# Designing a minibinder for a Fundidesulfovibrio carboxymuconolactone decarboxylase-like protein

The target was a carboxymuconolactone decarboxylase-like domain-containing protein from Fundidesulfovibrio, or possibly one domain of it. Its site comprised a helix near the N-terminus and the neighboring loops and helices.

Target sequence: MAEDRIEAGRAVLASLDPGNEAMLRQAFDQTAPGMTEMILGFFGDVYARPGLPLRERMLVTLAALAALGHAQPQIAAHVKNALNVGLTREEIAEVFMQVSGYAGFPAALNALATARAVFEQDS

Starting 75-residue minibinder: SVNFLRLFRENKDNPEFQEAFHRLSQGFRKGEDEAEKEEFKAVLRELGLSDEEAEEVVRQAFDFFDRIVYNRPRQ

Structure prediction before any mutation:
């Protein structure tokens, strides 16, 4: 059922961090009604699929965001989510180092700087 | 019968539910989840679920973690 995709996405976001949905709702519910539900649906449609475990999905997400070069808020949120599901700081850094070869050093360095800021808050 | 996913819709504005579920997911990942299971069941009972219903929701949550989120062997 269509409602099940949204609820599955809600469960994925809650397993990553208990505040994820509330942050989206605070940011977007007034300005862009329905945007939070679109994002929940995406997580239900993709992240809840059994073909890749959540850990591997987080690696893909971090690499894709880093390659954009301009997604620092989303990188920061997903670095926190990655730490919560058991990725290490070293593993996260390795993702962004690898991105340099495909998207260039500026994108990789921006992502590493963003991750460093999250790591400093986490400690 | 109780449905794990529908509970999320009903509790989208319930931070105690969200936080207990998150801690349950972390306990499952670490393989040390007895305290987190009991905490989550207590939250479910406060929401009106019977002991039997709470046990079923925990089974559904662990199925979700095992098959979709972590894909890890149990200890």
């Amino acid at each position: 059922m269509a409602e099940d995709r949204i609820e599955a996405g809600r469960a994925v976001l809650a397993s990553l961090d208990p505040g994820n949905e509330a942050m989206l709702r605070q940011a977007f519910d007034q300005t862009a009604p329905g945007m939070t539900e679109m994002i929940l649906g995406f997580f239900g449609d993709v992240y809840a699929r059994p073909g890749l475990p959540l850990r591997e999905r987080m690696l893909v997400t971090l690499a894709a965001l880093a390659a954009l070069g301009h997604a620092q808020p989303q990188i920061a949120a997903h670095v926190k989510n990655a730490l919560n599901v058991g990725l290490t700081r070293e593993e996260i850094a390795e993702v962004f180092m690898q991105v340099s070869g495909y998207a260039g050093f500026p994108a990789a360095l921006n992502a590493l700087a963003t991750a460093r800021a999250v790591f400093e808050q986490d400690s | 019968s109780v449905n794990f996913l529908r509970l999320f819709r009903e509790n989208k504005d319930n931070p105690e539910f969200q936080e207990a579920f998150h801690r349950l997911s972390q306990g499952f990942r670490k393989g040390e989840d007895e305290a987190e299971k009991e905490e989550f069941k207590a939250v479910l009972r406060e929401l009106g679920l019977s002991d039997e219903e709470a046990e079923e929701v925990v089974r559904q949550a662990f199925d979700f973690f095992d098959r979709i989120v972590y894909n890890r062997p149990r200890q």

All structures and binding effects described here were computed, with none measured. Each design was made from, and compared with, the leading binder at that point, called the reference. Mutations were always in the binder, and target residues are identified as such.

## p.Leu5Arg + p.Gln18Asn + p.Arg29Lys

Leu5, in helix 1, lay against target Glu7 and Ala8. In helix 2, Gln18 grazed target Ala14 and Pro18, and Arg29 met target Val85 and Gly86. By the model's reckoning, the variant was a far weaker binder, and it was dropped. It had no reliable placement, leaving the responsible mutation unclear.

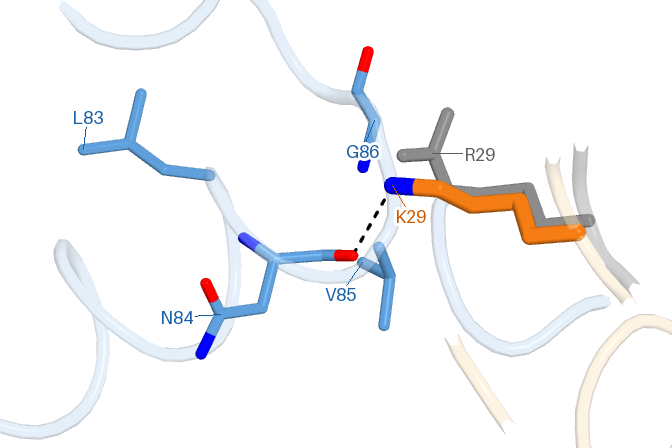
The p.Arg29Lys site, with the old side chain gray, the new one orange and target Leu83 to Gly86 blue. Throughout, dashed lines are the polar contacts of just the one model drawn; a bond that most other predictions lack is treated as absent in the text.

## p.His22Tyr

His22, in helix 2, hydrogen-bonded to the backbone of target Ala14 and Ser15 and touched target Leu16, Pro18 and Asn84. Tyrosine was predicted to be favorable for binding, and this design became the reference.

Tyr22 gave up those bonds but covered target Ser15 through Pro18 and hydrogen-bonded to target Asn84. The larger ring probably filled this patch better. The backbone bond with target Leu54 also shifted from binder Val69 to Ile68.

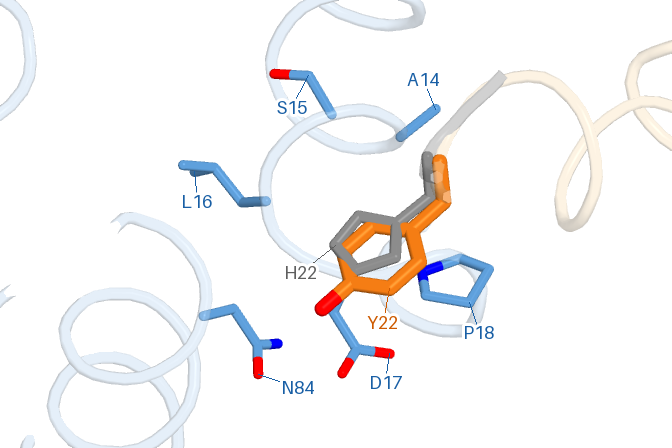
The p.His22Tyr site with target Ala14 to Pro18 and Asn84.

## p.Ile68Val + p.Val69Ile

In helix 4, Ile68 rested against target Leu54 and shared a backbone hydrogen bond with it, while Val69 only brushed target Pro53 and Leu54. In this variant, the modelled interaction was weakened, so the reference stayed.

Val68 touched target Ala48, while Ile69 took over the bond and reached target Val12 and Ser15. Moving the larger side chain one position along apparently did not compensate for shortening residue 68.

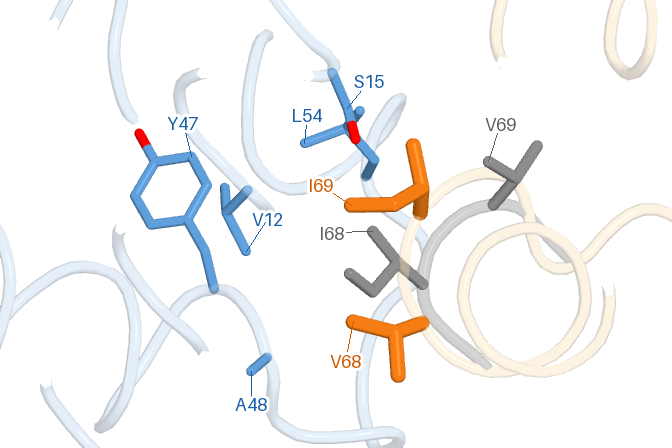
The p.Ile68Val + p.Val69Ile pair with target Val12, Ser15, Ala48 and Leu54.

## p.Phe8Met + p.Tyr22Phe + p.Gln26Asn + p.Val69Ile

Phe8, in helix 1, contacted target Arg10 and Ala11, and Tyr22 covered target Ser15 through Pro18. Tyr22 and Gln26 both hydrogen-bonded to target Asn84, while Val69 skimmed target Pro53 and Leu54. The model rated this variant a stronger binder, and all four mutations were carried forward.

The replacements kept much the same contacts, although Phe22 lacked the hydroxyl's bond. Binder Arg29 and Arg67 gained bonds to the backbone of target Val85 and Ala48, respectively, while binder Arg9 lost its salt bridge to target Glu3. A small resettling may have helped, but no single mutation could be credited.

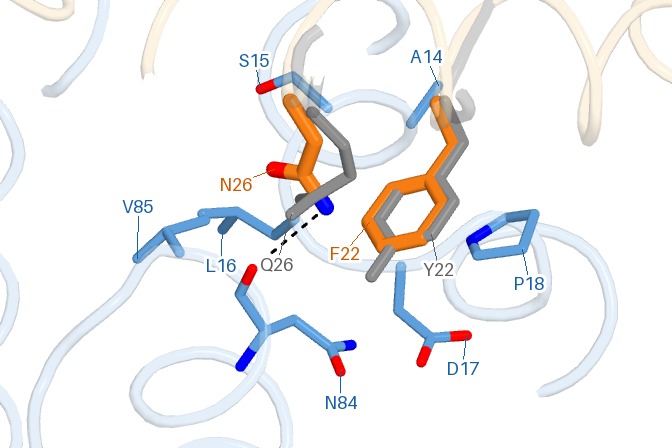
The p.Tyr22Phe + p.Gln26Asn pair with target Ala14 to Pro18, Asn84 and Val85.

## p.Phe21Tyr + p.Lys30Arg + p.Ile68Val

Phe21, in helix 2, lay over target Ala11, Ala14 and Ser15, and Lys30 had no lasting contact. Ile68 touched target Ala48 and bonded to target Leu54. Together the mutations were computed to be about neutral for binding and were not kept.

Tyr21 added hydrogen bonds to target Ala11 and Ser15, whereas Val68 lost the bond to target Leu54. Gains and losses may have cancelled.

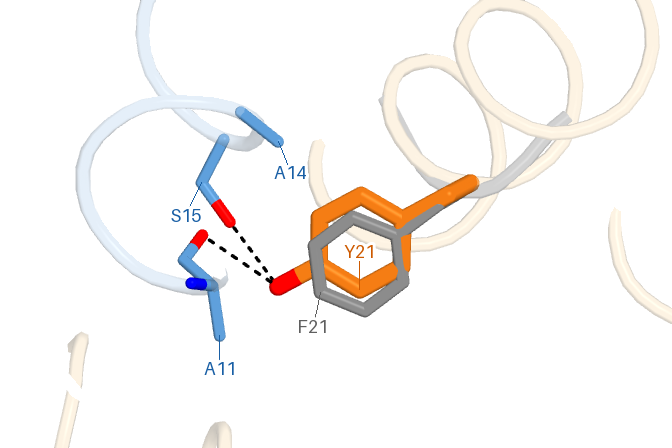
The p.Phe21Tyr site with target Ala11, Ala14 and Ser15.

## p.Tyr70Asn

Tyr70, in helix 4, had no consistent partner on the target. With asparagine, the predicted interaction was essentially preserved, and the reference stayed. Asn70 was equally unengaged, suggesting that the ring had contributed little.

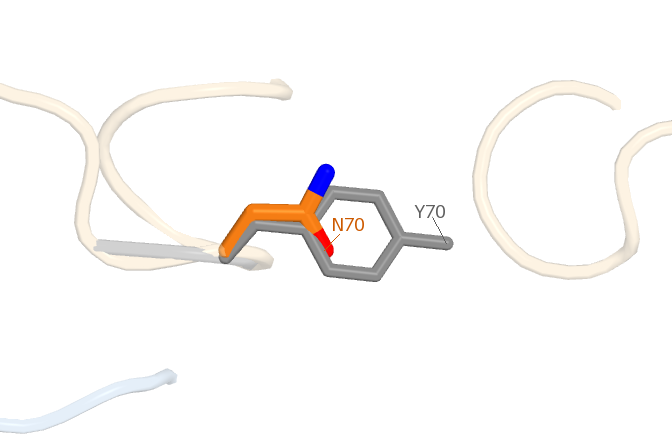
The p.Tyr70Asn site, with no target residue near enough to draw.

## p.Ser25Asn

Ser25, in helix 2, sat against target Ser15 and hydrogen-bonded to its backbone. By the model's reckoning, the asparagine variant bound far more weakly, and it was discarded. No dependable bound structure emerged, but the larger amide may not have fitted where serine approached the target helix.

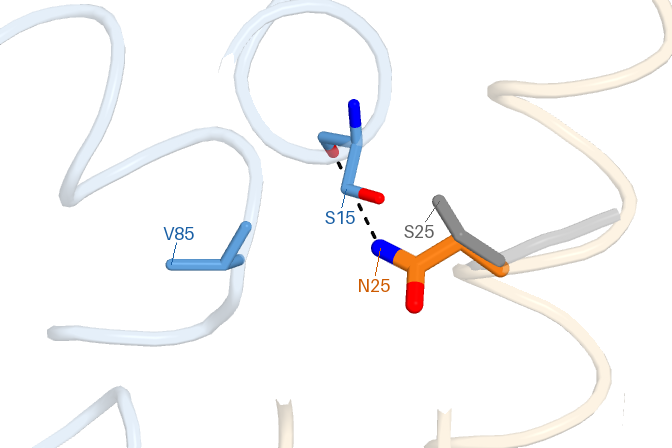
The p.Ser25Asn site with target Ser15 and Val85.

## p.Glu19Gln + p.Phe22Tyr + p.Arg67Gln

Glu19, in helix 2, touched target Pro18, part of the patch under Phe22. Arg67, in helix 4, formed a salt bridge with target Glu3, bonded to target Ala48 and touched target Pro50. The combination was predicted to be unfavorable for binding and was dropped.

Gln67 kept only the bond to target Ala48, while Gln19 and Tyr22 retained the previous contacts. Losing arginine's charge and reach was a plausible cause, though not an isolated one.

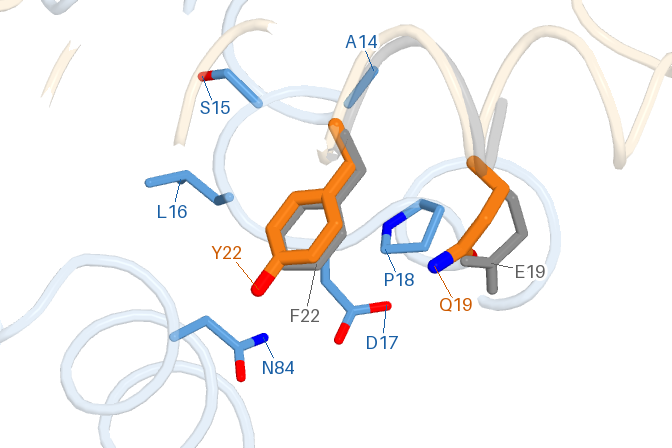
The p.Phe22Tyr + p.Glu19Gln pair with target Ala14 to Pro18 and Asn84.

## p.Phe22Met

Phe22 spanned target Ser15 through Pro18 and Asn84. With methionine, the computed interaction was greatly weakened, so phenylalanine stayed. The binder could not be placed with confidence. Since histidine, tyrosine and phenylalanine had all been accommodated, this patch probably needed a flat ring more than hydrophobicity alone.

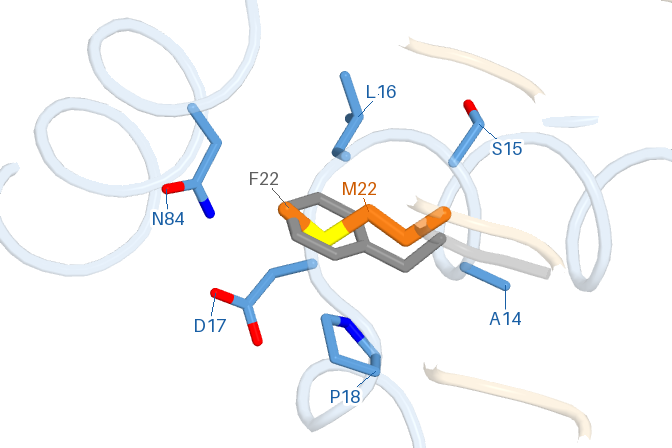
The p.Phe22Met site with target Ala14 to Pro18 and Asn84.

## p.Met8Leu + p.Ile68Val

Met8 lay against target Arg10 and Ala11, and Ile68 engaged target Ala48 and Leu54. The model judged this variant a weaker binder, and it was set aside.

Leu8 kept the same partners, but Val68 again lacked the backbone bond to target Leu54, and binder Arg9 and Ser25 also lost hydrogen bonds. The altered side-chain shapes may have shifted how the binder sat.

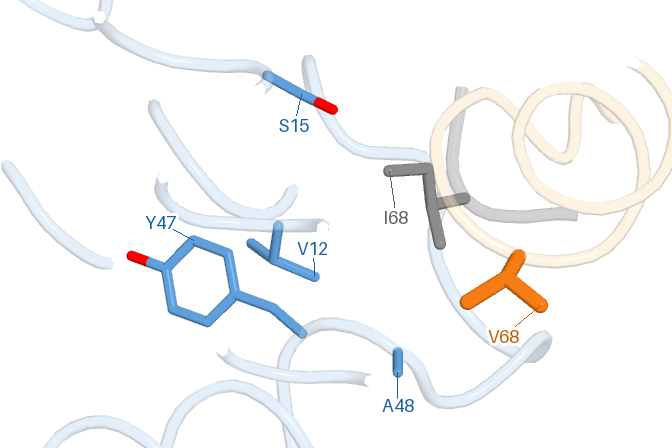
The p.Ile68Val site with target Val12, Ser15, Tyr47 and Ala48.

## p.Glu19Gln + p.Asn26Gln + p.Asn71Lys

Glu19 touched target Pro18, and Asn26 bonded to the backbone of target Asn84. Asn71, in the loop after helix 4, lay along target Pro50 through Pro53 and bonded to that stretch's backbone. The mutations were predicted to be roughly neutral for binding and were not adopted.

Both glutamines preserved the earlier contacts. Lys71 kept the packing without the hydrogen bonds, suggesting that these were dispensable.

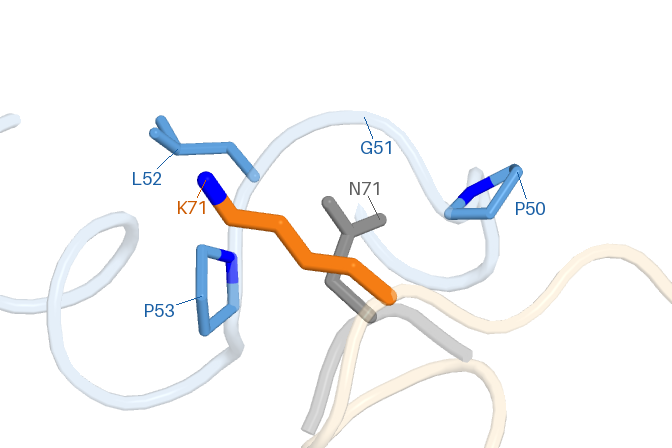
The p.Asn71Lys site with target Pro50 to Pro53.

## p.Leu5Val + p.Phe64Pro

Leu5 contacted target Glu3 and Glu7, while Phe64, in helix 4, covered target Ala8, Ala11, Val12 and Ala48. In this variant, the modelled interaction was severely weakened, and the reference stayed.

No trustworthy complex was obtained. Proline removed a large hydrophobic ring and probably disrupted the helix, although valine, a poorer helix former than leucine, may have contributed.

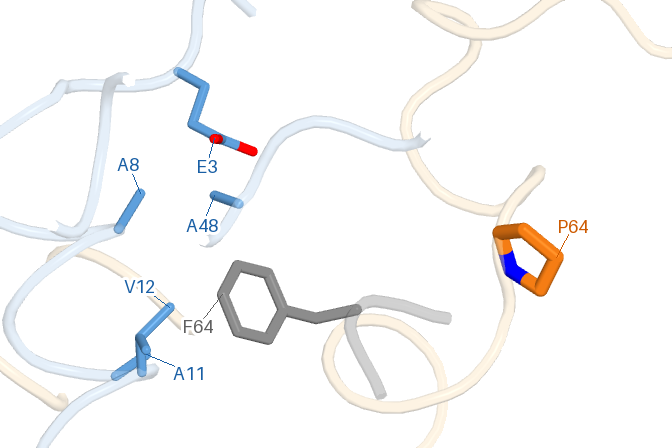
The p.Phe64Pro site, with the variant laid onto the earlier design's pose beside target Ala8, Ala11, Val12 and Ala48.

## p.Met8Phe + p.Asn26Tyr + p.Arg29Asn + p.Arg67Trp

Met8 touched target Arg10 and Ala11. Asn26, Arg29 and Arg67 bonded to the target backbone at Asn84, Val85 and Ala48, respectively, and Arg67 also paired with target Glu3. The variant was expected to be a far weaker binder and was rejected.

Its position on the target was uncertain. Phe8 had been tolerated earlier, so replacing the three polar residues seemed the likelier cause.

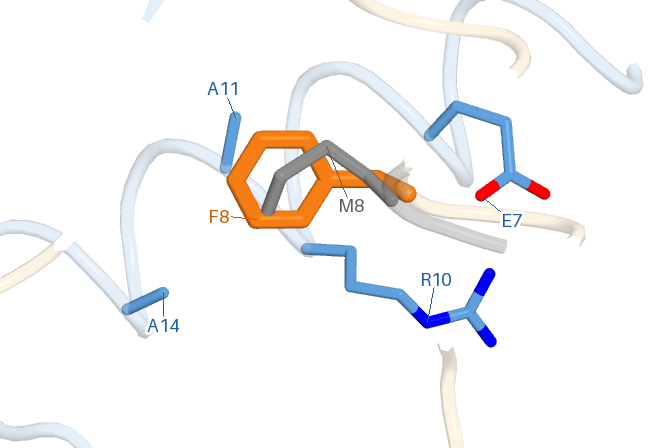
The p.Met8Phe site with target Glu7, Arg10, Ala11 and Ala14.

## p.Glu19Gln + p.Asn71Gly

Glu19 rested on target Pro18, and Asn71 followed the target's Pro50 to Pro53 loop. The pair was computed to be favorable for binding and entered the reference.

Gln19 kept its contact, while Gly71 exchanged asparagine's contacts for a backbone-to-backbone bond with target Gly51. Binder Ile68 reached target Val12, and binder Ile69 gained a backbone bond with target Leu54. Glycine's flexibility may have let the chains align more closely, though neither mutation was tested alone.

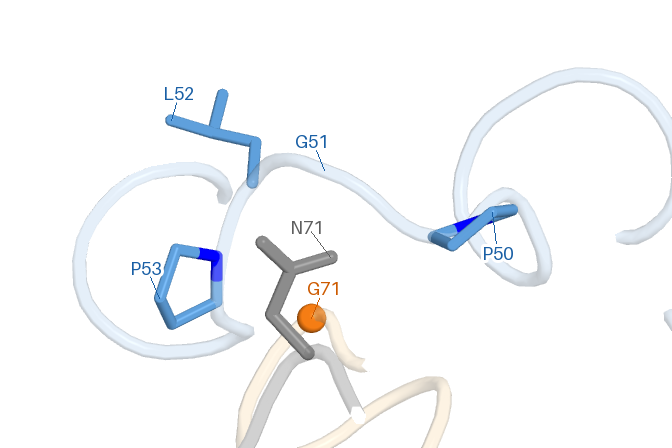
The p.Asn71Gly site with target Pro50 to Pro53.

## p.Phe22His + p.Phe64Arg + p.Arg67Gln + p.Ile68Leu

Phe22 covered the patch around target Pro18, Phe64 and Ile68 shared target Val12 and Ala48, and Arg67 paired with target Glu3. In this variant, the predicted interaction was weakened, and none of the mutations was kept.

His22 regained its original hydrogen bonds, and Leu68 retained the bond to target Leu54. However, Arg64 merely grazed target Ala8, and Gln67 formed no salt bridge. Lost hydrophobic cover and charge pairing probably contributed.

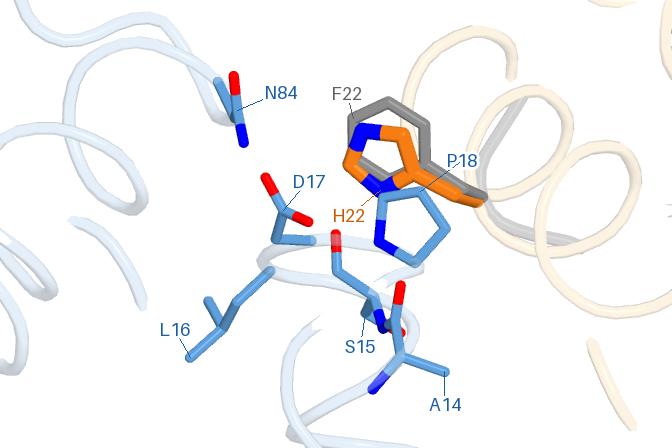
The p.Phe22His site with target Ala14 to Pro18 and Asn84.

## p.Gln19Lys + p.Phe22Glu + p.Arg29Ile + p.Ile68Thr

Gln19 and Phe22 met at target Pro18, Arg29 bonded to target Asn84 and Val85, and Ile68 engaged target Val12, Ala48 and Leu54. The set was modelled as highly unfavorable for binding and was discarded.

No convincing bound arrangement was found. Putting charged or polar groups at two hydrophobic contacts, positions 22 and 68, was a plausible explanation.

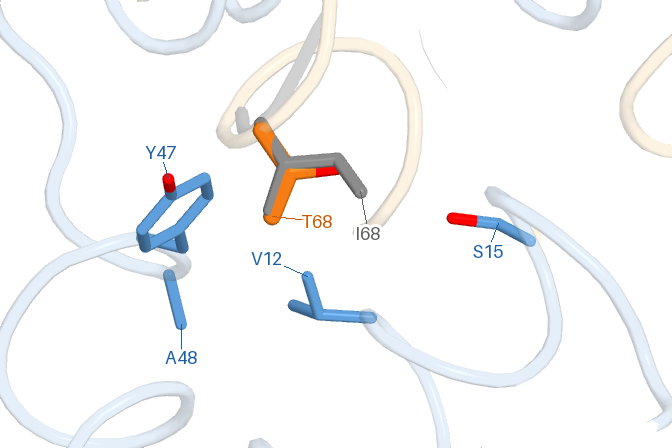
The p.Ile68Thr site with target Val12, Ser15, Tyr47 and Ala48.

## p.Met8Phe + p.Phe22Met

Met8 contacted target Arg10 and Ala11, and Phe22 spanned target Ser15 through Pro18 and Asn84. The variant's computed interaction was greatly weakened, so the reference stayed. It lacked a reliable placement, as had p.Phe22Met alone, suggesting that a ring at position 8 could not make up for losing one at 22.

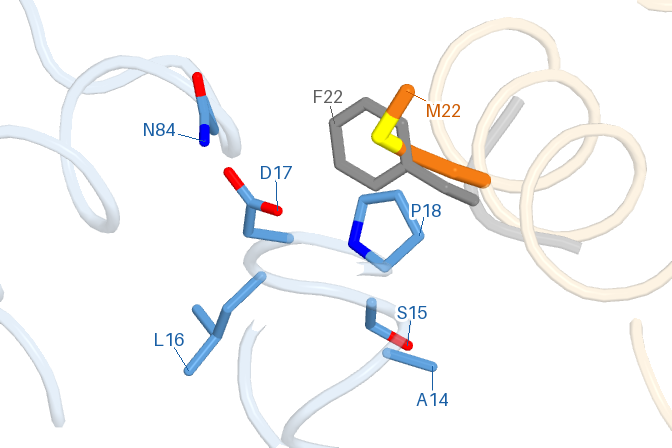
The p.Phe22Met site beside target Ala14 to Pro18 and Asn84.

## p.Gln18Ala + p.Phe21Tyr + p.Tyr70Asn

Gln18 brushed target Ala14 and Pro18, Phe21 covered target Ala11, Ala14 and Ser15, and Tyr70 skimmed target Pro53. By the model's reckoning, this variant was a stronger binder, and it became the reference.

Ala18 settled against target Pro18, and Tyr21 added a bond to the backbone of target Ala11, although binder Ser25 lost its bond to target Ser15. Asn70 remained peripheral and had earlier been neutral alone, so the helix 2 mutations were the likelier source of the gain.

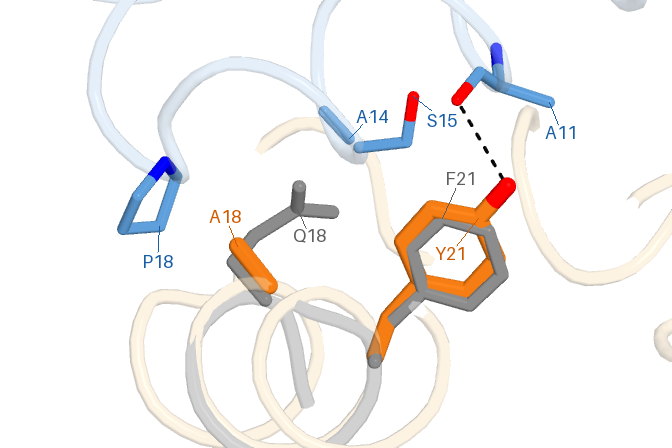
The p.Phe21Tyr + p.Gln18Ala pair with target Ala11, Ala14, Ser15 and Pro18.

## The resulting binder and what the target favored

The best design carried p.Phe8Met + p.Gln18Ala + p.Glu19Gln + p.Phe21Tyr + p.His22Phe + p.Gln26Asn + p.Val69Ile + p.Tyr70Asn + p.Asn71Gly. It was predicted to bind far better than the start, with a confidently modelled interface.

Final sequence: SVNFLRLMRENKDNPEFAQAYFRLSNGFRKGEDEAEKEEFKAVLRELGLSDEEAEEVVRQAFDFFDRIINGRPRQ

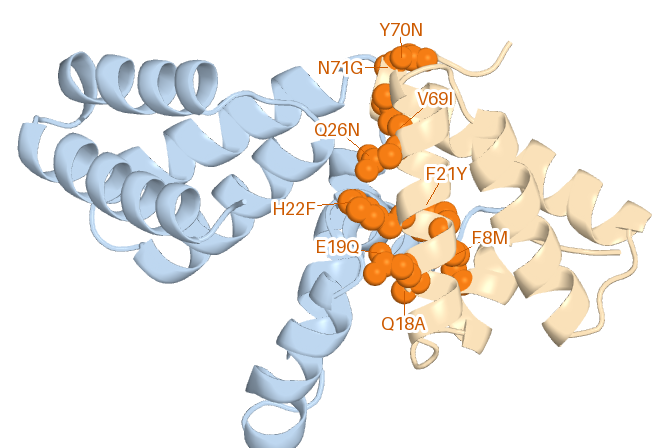
The whole final complex, with the target pale blue, the binder pale orange and side chains that differ from the start as orange spheres.

The predictions favored hydrophobic cover over the target helix from Ala8 to Ser15, supplied by binder Phe4, Leu5, Met8, Tyr21 and Phe64. In helix 2, they favored an aromatic ring at position 22, against target Pro18 and Asn84, and a small serine at 25. Around this core, the preferred designs kept Arg29 for the backbone of target Val85 and Arg67 for target Glu3 and Ala48. They also used isoleucines at 68 and 69 and glycine at 71, whose backbones bonded to target Leu54 and Gly51.

The clearest mutations to avoid were p.Phe22Met and p.Ser25Asn, each predicted to be very damaging alone. Evidence from combinations also argued against proline or arginine at 64, glutamate at 22, replacing Arg67 and shortening Ile68.